# Mutating a minibinder against a bacterial sensory transduction regulator

The target was a bacterial sensory transduction regulator from Prevotellaceae.

Target sequence: MAFIEKLEEYLKKEGYLPEMTEFGLQFKSENLDFLSFRDDQDELFLNLFFPQIFEVTEENRQDVLVAIDKANTEVKVAKSSVRFNNAVWVGVEMLLSETYDLGDIVPRALNMMKYYRDVFYHAYAETPSGKAAIEAAQQAEKK

Starting binder sequence: GPMTNEQVKEFLKLAKEELKKDPSFSERDVQQIALLFGLFFLKFEKKNGRNVTREELEKFIREQGQEVLYPVVDEVLS

Backbone model:
């Protein structure tokens, strides 16, 4: 049984509703979407992603990168990057021993990625682009 | 109208080949983009009882920033 199928089985056992494709799976945790990619060549490797948490444009790219650096520094295990020049993705990728326990790993990894997004949002809010977006939203609400 | 299941399969195959041509995309990048499209097709069909139309696929392509794939849509649906 490939690792991705063991992960699917674990998720179903824990009450998640994973959707499996030939490329990997998606599931929801607390109404947020998470992904894991199929890699049948490496059975002792976990990947989990919280995709597309923030849109990257030419205008905000520099400030997004600053916020990513701050969040990568502050949060253990979970890291992010700009993917495909258009979005921030958060991920947990880790080597597994042969005696791994998904119950010890998956809930913590999901919580770290959710926490990472909060740290990223706070870091981005302190950038010029983030301050401008907050100000624009406050002006829209006054009308 | 809606794409056939065969057209969806052909699109995924050709999209992967097209993405592999771009030296800025690693094999990992191609796999990740393929998953996003596979999930899009699966979730859309489950929710709507039909496959996407050309216009719905092109909208998703734009949302994902993968406009290099527009010629693949043309080829599959020509």

All structures and binding effects here were computed, not measured, and may be mistaken.

## Step 1: Lys46 to His

Of the starting binder and its Lys46 to His variant, the better predicted binder was the starting one, which remained the baseline. Lys46, on the binder's second helix, had formed a salt bridge with target Glu19. The variant could not be placed reliably, but shorter, mostly neutral histidine was probably a poor partner for that acid.

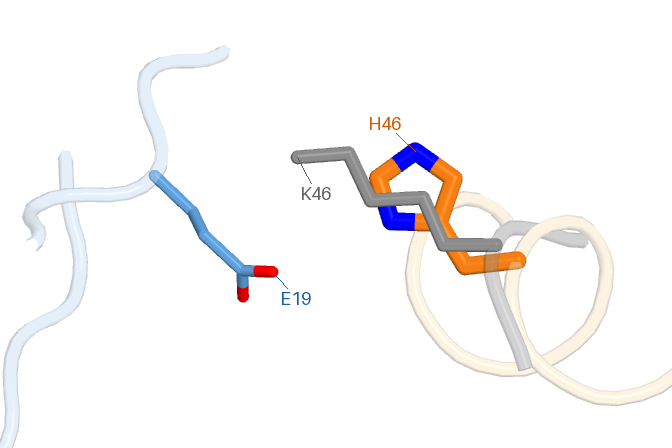
Lys46 to His, with the old side chain in gray, the new one in orange and target Glu19 in blue. Dashes in these pictures mark polar contacts in a single prediction; only those that persist from model to model count as bonds in the text.

## Step 2: Gln32 to Met

Against the baseline, Gln32 to Met had the predicted advantage and was carried forward. On the second helix, glutamine had touched target Phe37 and hydrogen-bonded to target Arg83. Methionine gave up that bond and nestled among target Phe37, Phe49, Arg83, Phe84 and Trp89, suggesting that this largely aromatic pocket preferred a flexible, nonpolar side chain.

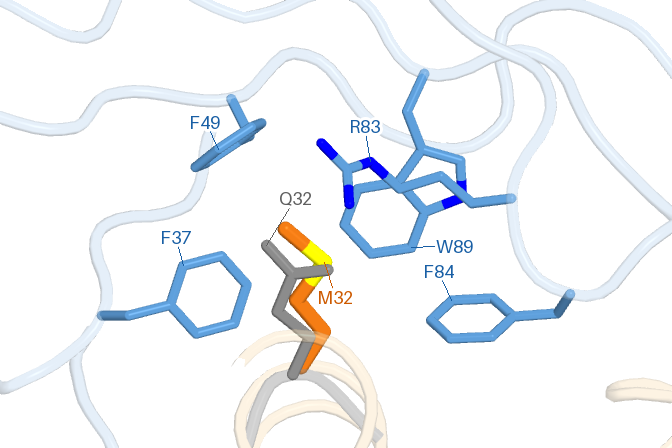
Gln32 to Met among target Phe37, Phe49, Arg83, Phe84 and Trp89.

## Step 3: Met32 to Arg

With Met32 to Arg in place, predicted binding was far weaker than for the baseline. No dependable bound structure emerged. Arginine would have brought a positive charge into the aromatic pocket beside target Arg83, a likely reason for the loss.

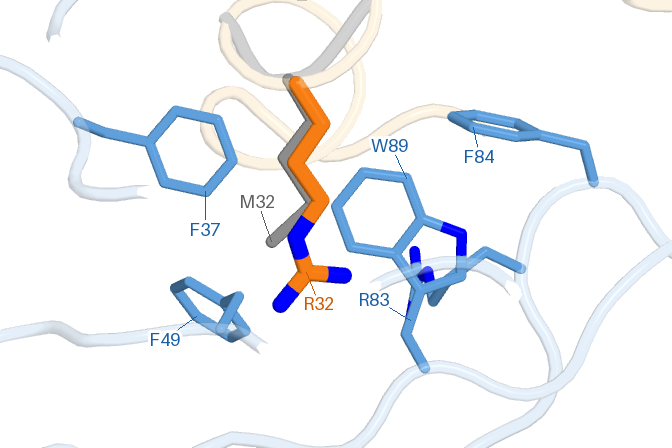
Met32 to Arg with target Phe37, Phe49, Arg83, Phe84 and Trp89.

## Step 4: Asp29 to Ala

Carrying Asp29 to Ala, the modelled complex appeared far less stable than the baseline. Early in the second helix, aspartate had paired with target Arg83 and rested against target Phe84. The variant's placement was uncertain, but a small acidic side chain seemed to suit this spot.

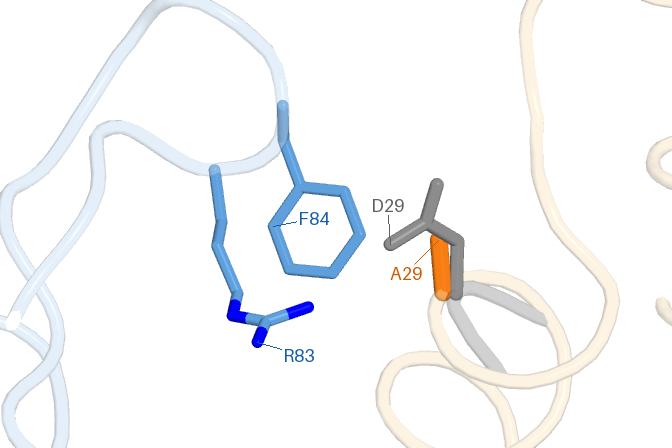
Asp29 to Ala, laid onto the earlier design's pose, with target Arg83 and Phe84.

## Step 5: Met32 to Lys and Leu39 to Met

Together, Met32 to Lys and Leu39 to Met severely undermined the predicted interaction, leaving no trustworthy pose. Binder Leu39, farther along the second helix, had lain against target Thr21 and Gln26. Lysine, like arginine, probably put unwelcome charge in the aromatic pocket, although the two mutations' effects could not be separated.

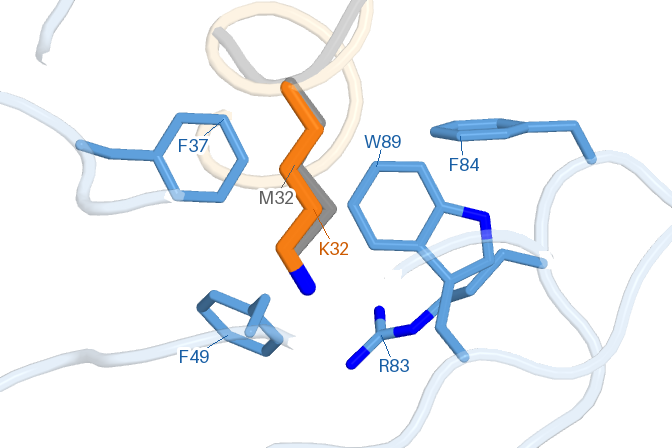
Met32 to Lys with target Phe37, Phe49, Arg83, Phe84 and Trp89.

## Step 6: Leu35 to Lys and Gly65 to His

The variant with Leu35 to Lys and Gly65 to His was expected to bind far more loosely than the baseline. Binder Leu35 had covered target Phe23, Gly24, Leu35 and Phe37, while Gly65, in a binder loop, only grazed target Asn86. Burying a charge on that nonpolar patch was a plausible cause, but the bound arrangement was unresolved and neither mutation was tried alone.

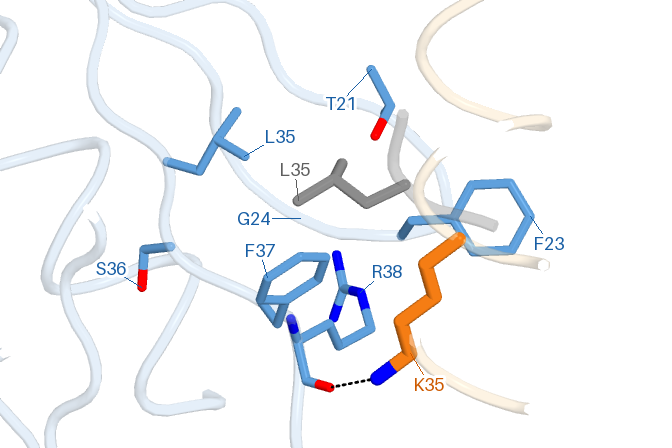
Binder Leu35 to Lys with target Thr21, Phe23, Gly24, Leu35, Ser36, Phe37 and Arg38.

## Step 7: Leu42 to Phe

Between the Leu42 to Phe variant and the baseline, the better predicted binder was the baseline. This second-helix leucine had brushed target Glu19, Met20 and Thr21. Phenylalanine pressed against target Glu19, whose charge may have made it a poor neighbor for a bulky nonpolar ring.

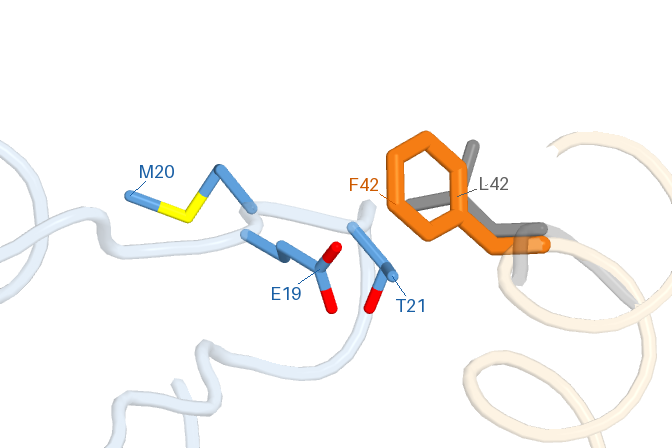
Leu42 to Phe near target Glu19, Met20 and Thr21.

## Step 8: Lys21 to Asn and Gln66 to Met

Lys21 to Asn with Gln66 to Met held the predicted advantage over the baseline, and both were kept. Binder position 21, on the first helix, made no lasting target contact either way. In a binder loop, Gln66 had skimmed target Phe84, whereas methionine settled against its ring.

Binder Leu36 also gained contact with target Phe84, and binder Gln64 hydrogen-bonded to target Asn85, while binder Asp29 lost its salt bridge to target Arg83. Better nonpolar cover of the ring may explain the gain, though neither mutation was isolated.

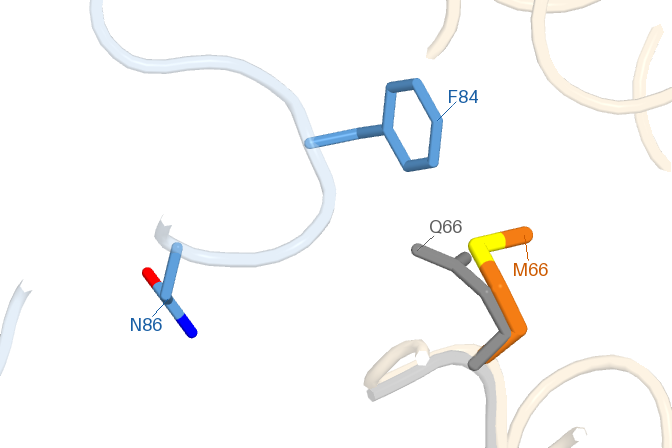
Gln66 to Met beside target Phe84 and Asn86.

## Step 9: Glu27 to Asn

With Glu27 to Asn, computed binding was about the same as for the baseline, and the mutation was not kept. Neither side chain at this second-helix position engaged the target steadily, so the charge apparently mattered little.

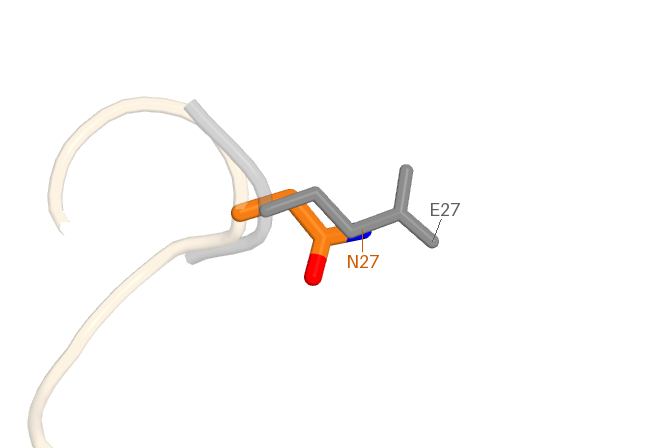
Glu27 to Asn, with no target residue close enough to draw.

## Step 10: Met32 to Phe and Leu35 to Thr

With Met32 to Phe and Leu35 to Thr, the modelled complex looked far less stable than the baseline. Phenylalanine kept target Phe37 and Phe49 and reached target Arg83 and Phe84, but lost target Trp89. Threonine hydrogen-bonded to the backbone of target Phe23 yet let go of target Gly24 and Leu35. Binder Lys16 also lost contact with target Phe23. A rigid ring in the pocket, a smaller polar residue on the patch, or both could have been responsible.

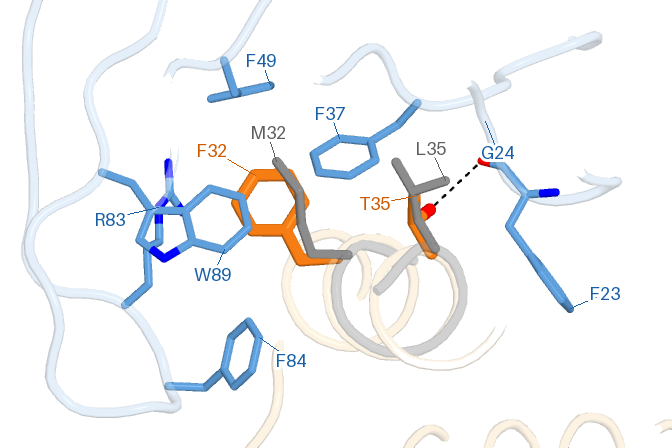
Binder Leu35 to Thr and Met32 to Phe with target Phe23, Gly24, Phe37, Phe49, Arg83, Phe84 and Trp89.

## Step 11: Glu45 to Tyr

Glu45 to Tyr left the predicted interaction undisturbed and was not adopted. Neither residue, late in the second helix, held a contact with the target, so the ring presumably had nothing to bind.

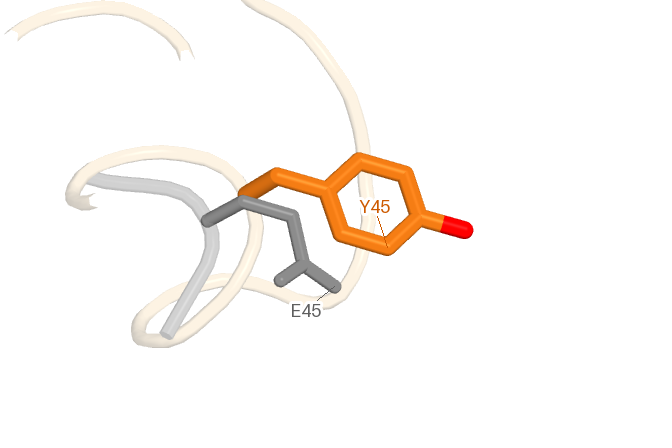
Glu45 to Tyr, with no target residue near enough to show.

## Step 12: Ile33 to Ala and Leu39 to His

Ile33 to Ala with Leu39 to His gave a binder predicted to be looser than the baseline. Alanine still met target Phe84, as isoleucine had. Histidine kept leucine's contacts with target Thr21 and Gln26, added target Leu25, and hydrogen-bonded to the target backbone at Glu19 and Gln26.

Binder Asp29 regained its salt bridge, and backbone hydrogen bonds formed with target Asn86, but binder Leu36, Lys43 and Gln64 lost their contacts with target Phe84, Glu19 and Asn85, respectively. The new polar bonds seemingly did not repay the lost packing, though each mutation's share was unknown.

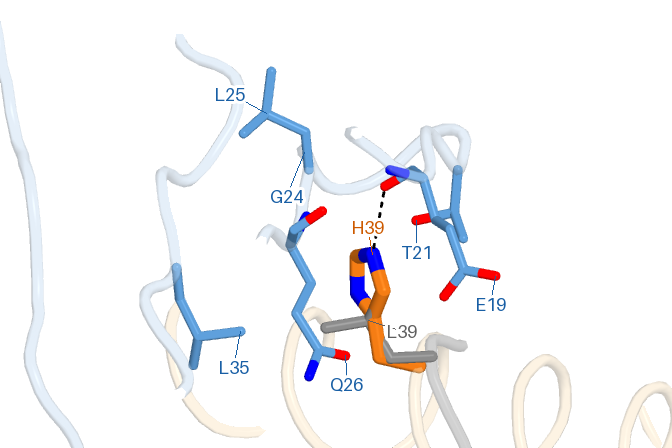
Leu39 to His with target Glu19, Thr21, Gly24, Leu25, Gln26 and Leu35.

## Step 13: Ala34 to Gly

Of the baseline and the Ala34 to Gly variant, the baseline was predicted to bind better. Alanine's methyl group had rested on target Phe23. Glycine hardly reached that ring, and binder Lys16 lost contact with it too. Reduced nonpolar contact was a likely cause, and glycine may also have loosened the second helix.

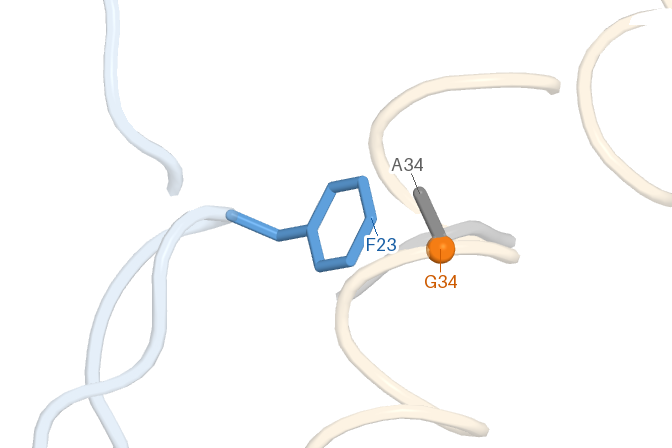
Ala34 to Gly beside target Phe23.

## Step 14: Gln31 to Glu and Leu35 to Met

Comparing Gln31 to Glu plus Leu35 to Met with the baseline gave the baseline a large predicted advantage. Binder Gln31 had leaned on target Phe37, while glutamate only grazed it and target Phe23. Methionine traded contact with target Leu35 for target Leu25, and binder Lys43 left target Glu19. Either the charge beside aromatic rings or the loss of leucine's branched shape could have hurt.

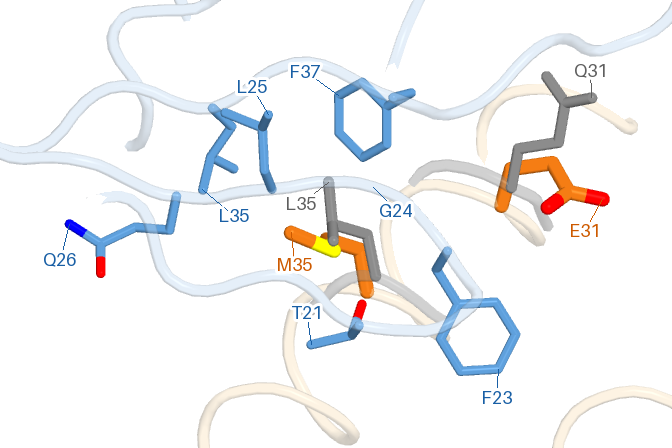
Binder Leu35 to Met and Gln31 to Glu with target Thr21, Phe23, Gly24, Leu25, Gln26, Leu35 and Phe37.

## Step 15: Leu39 to Phe

With Leu39 to Phe in place, computed binding was far weaker than for the baseline. Beyond leucine's partners, target Thr21 and Gln26, the ring reached target Glu19, Gly24, Leu25 and Leu35. However, binder Lys43 lost target Glu19 and binder Met66 lost target Phe84, suggesting that the ring's bulk disturbed how the binder sat.

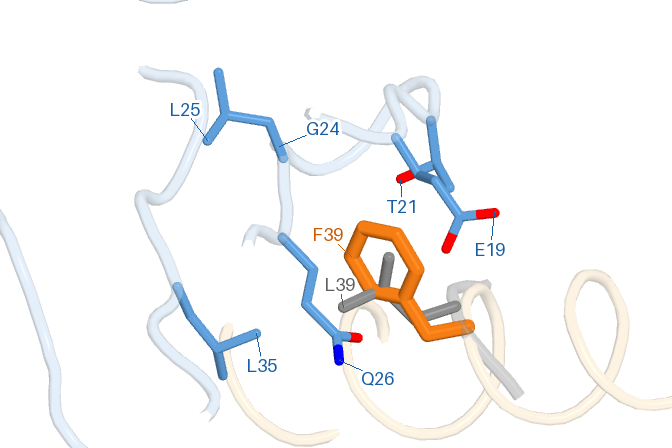
Leu39 to Phe with target Glu19, Thr21, Gly24, Leu25, Gln26 and Leu35.

## Step 16: Leu36 to Ile

Carrying Leu36 to Ile, the modelled complex appeared about as stable as the baseline, so leucine stayed. From the middle of the second helix, leucine had touched target Phe84 and Trp89. Isoleucine kept only the tryptophan contact, which apparently sufficed for a similarly sized nonpolar residue.

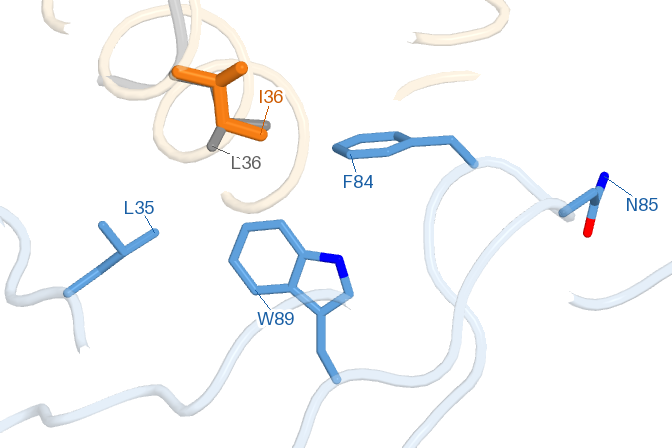
Leu36 to Ile with target Leu35, Phe84, Asn85 and Trp89.

## Step 17: Asp29 to Phe

Asp29 to Phe greatly undermined the predicted interaction, and no reliable complex was obtained. In this baseline, aspartate had no salt bridge and only brushed target Phe84, so its contacts did not explain the loss. Since both a small and a large nonpolar replacement fared badly, its charge or polarity may have mattered.

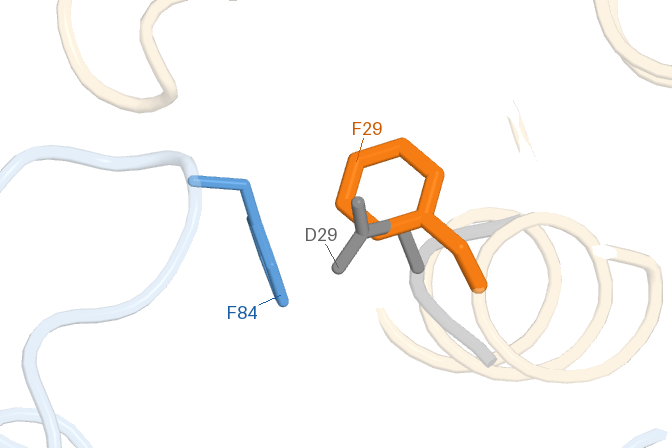
Asp29 to Phe near target Phe84.

## Step 18: Ala34 to Met

The Ala34 to Met variant was expected to bind more tightly than the baseline, and replaced it. Like alanine, methionine lay against target Phe23. Binder Leu42 closed onto target Thr21, while binder Lys16 lost target Phe23. The progression from glycine through alanine to methionine suggested that more nonpolar surface against this ring helped.

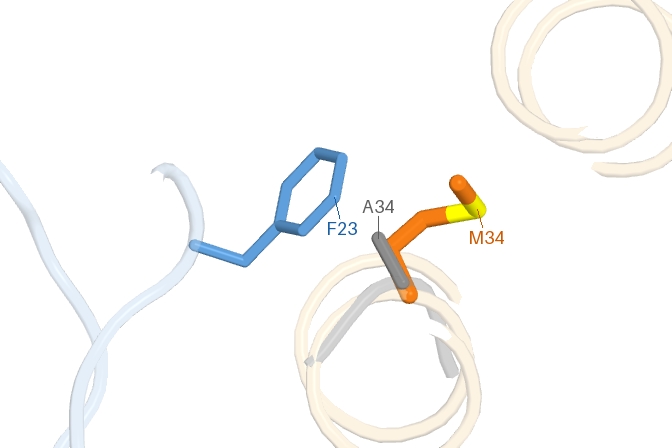
Ala34 to Met beside target Phe23.

## The final design

The best design combined Lys21 to Asn, Gln32 to Met, Ala34 to Met and Gln66 to Met. It was predicted to bind far better than the start, with a confidently modelled interface.

Final binder sequence: GPMTNEQVKEFLKLAKEELKNDPSFSERDVQMIMLLFGLFFLKFEKKNGRNVTREELEKFIREQGMEVLYPVVDEVLS

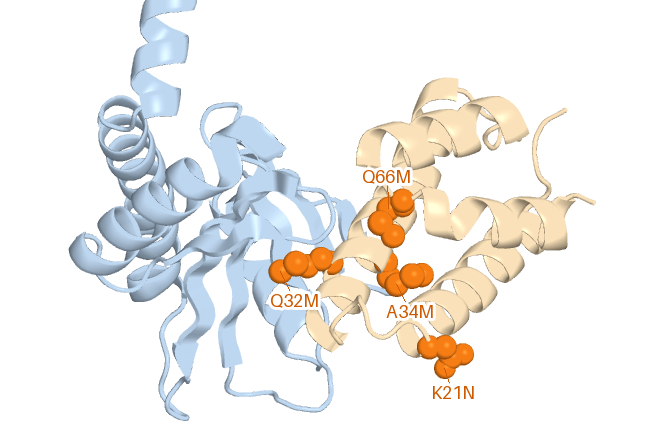
The final complex, with the target in pale blue, the binder in pale orange and side chains that differ from the start as orange spheres.

## What this target wants from a binder

The predictions favored a nonpolar second helix laid across the target's aromatic residues. Methionine suited binder position 32, among target Phe37, Phe49, Arg83 and Trp89, and binder position 34, against target Phe23. Leucine remained preferred at binder positions 35, 39 and 42, although 35 was only mutated in combination, and either leucine or isoleucine served at 36. Binder Met66, introduced in a pair, joined binder Ile33 and Leu36 around target Phe84. Among the binder's charged residues, the predictions favored keeping Asp29 and also Lys46, the partner of target Glu19, while Glu27 and Glu45 each tolerated the replacement tried.

On the binder, the predictions disfavored positive charge at 32 and probably 35, phenylalanine at 39 or 42, glycine at 34 and nonpolar replacements at 29. Extra contacts at one position were no guarantee of stronger predicted binding, particularly when packing around target Phe84 was lost.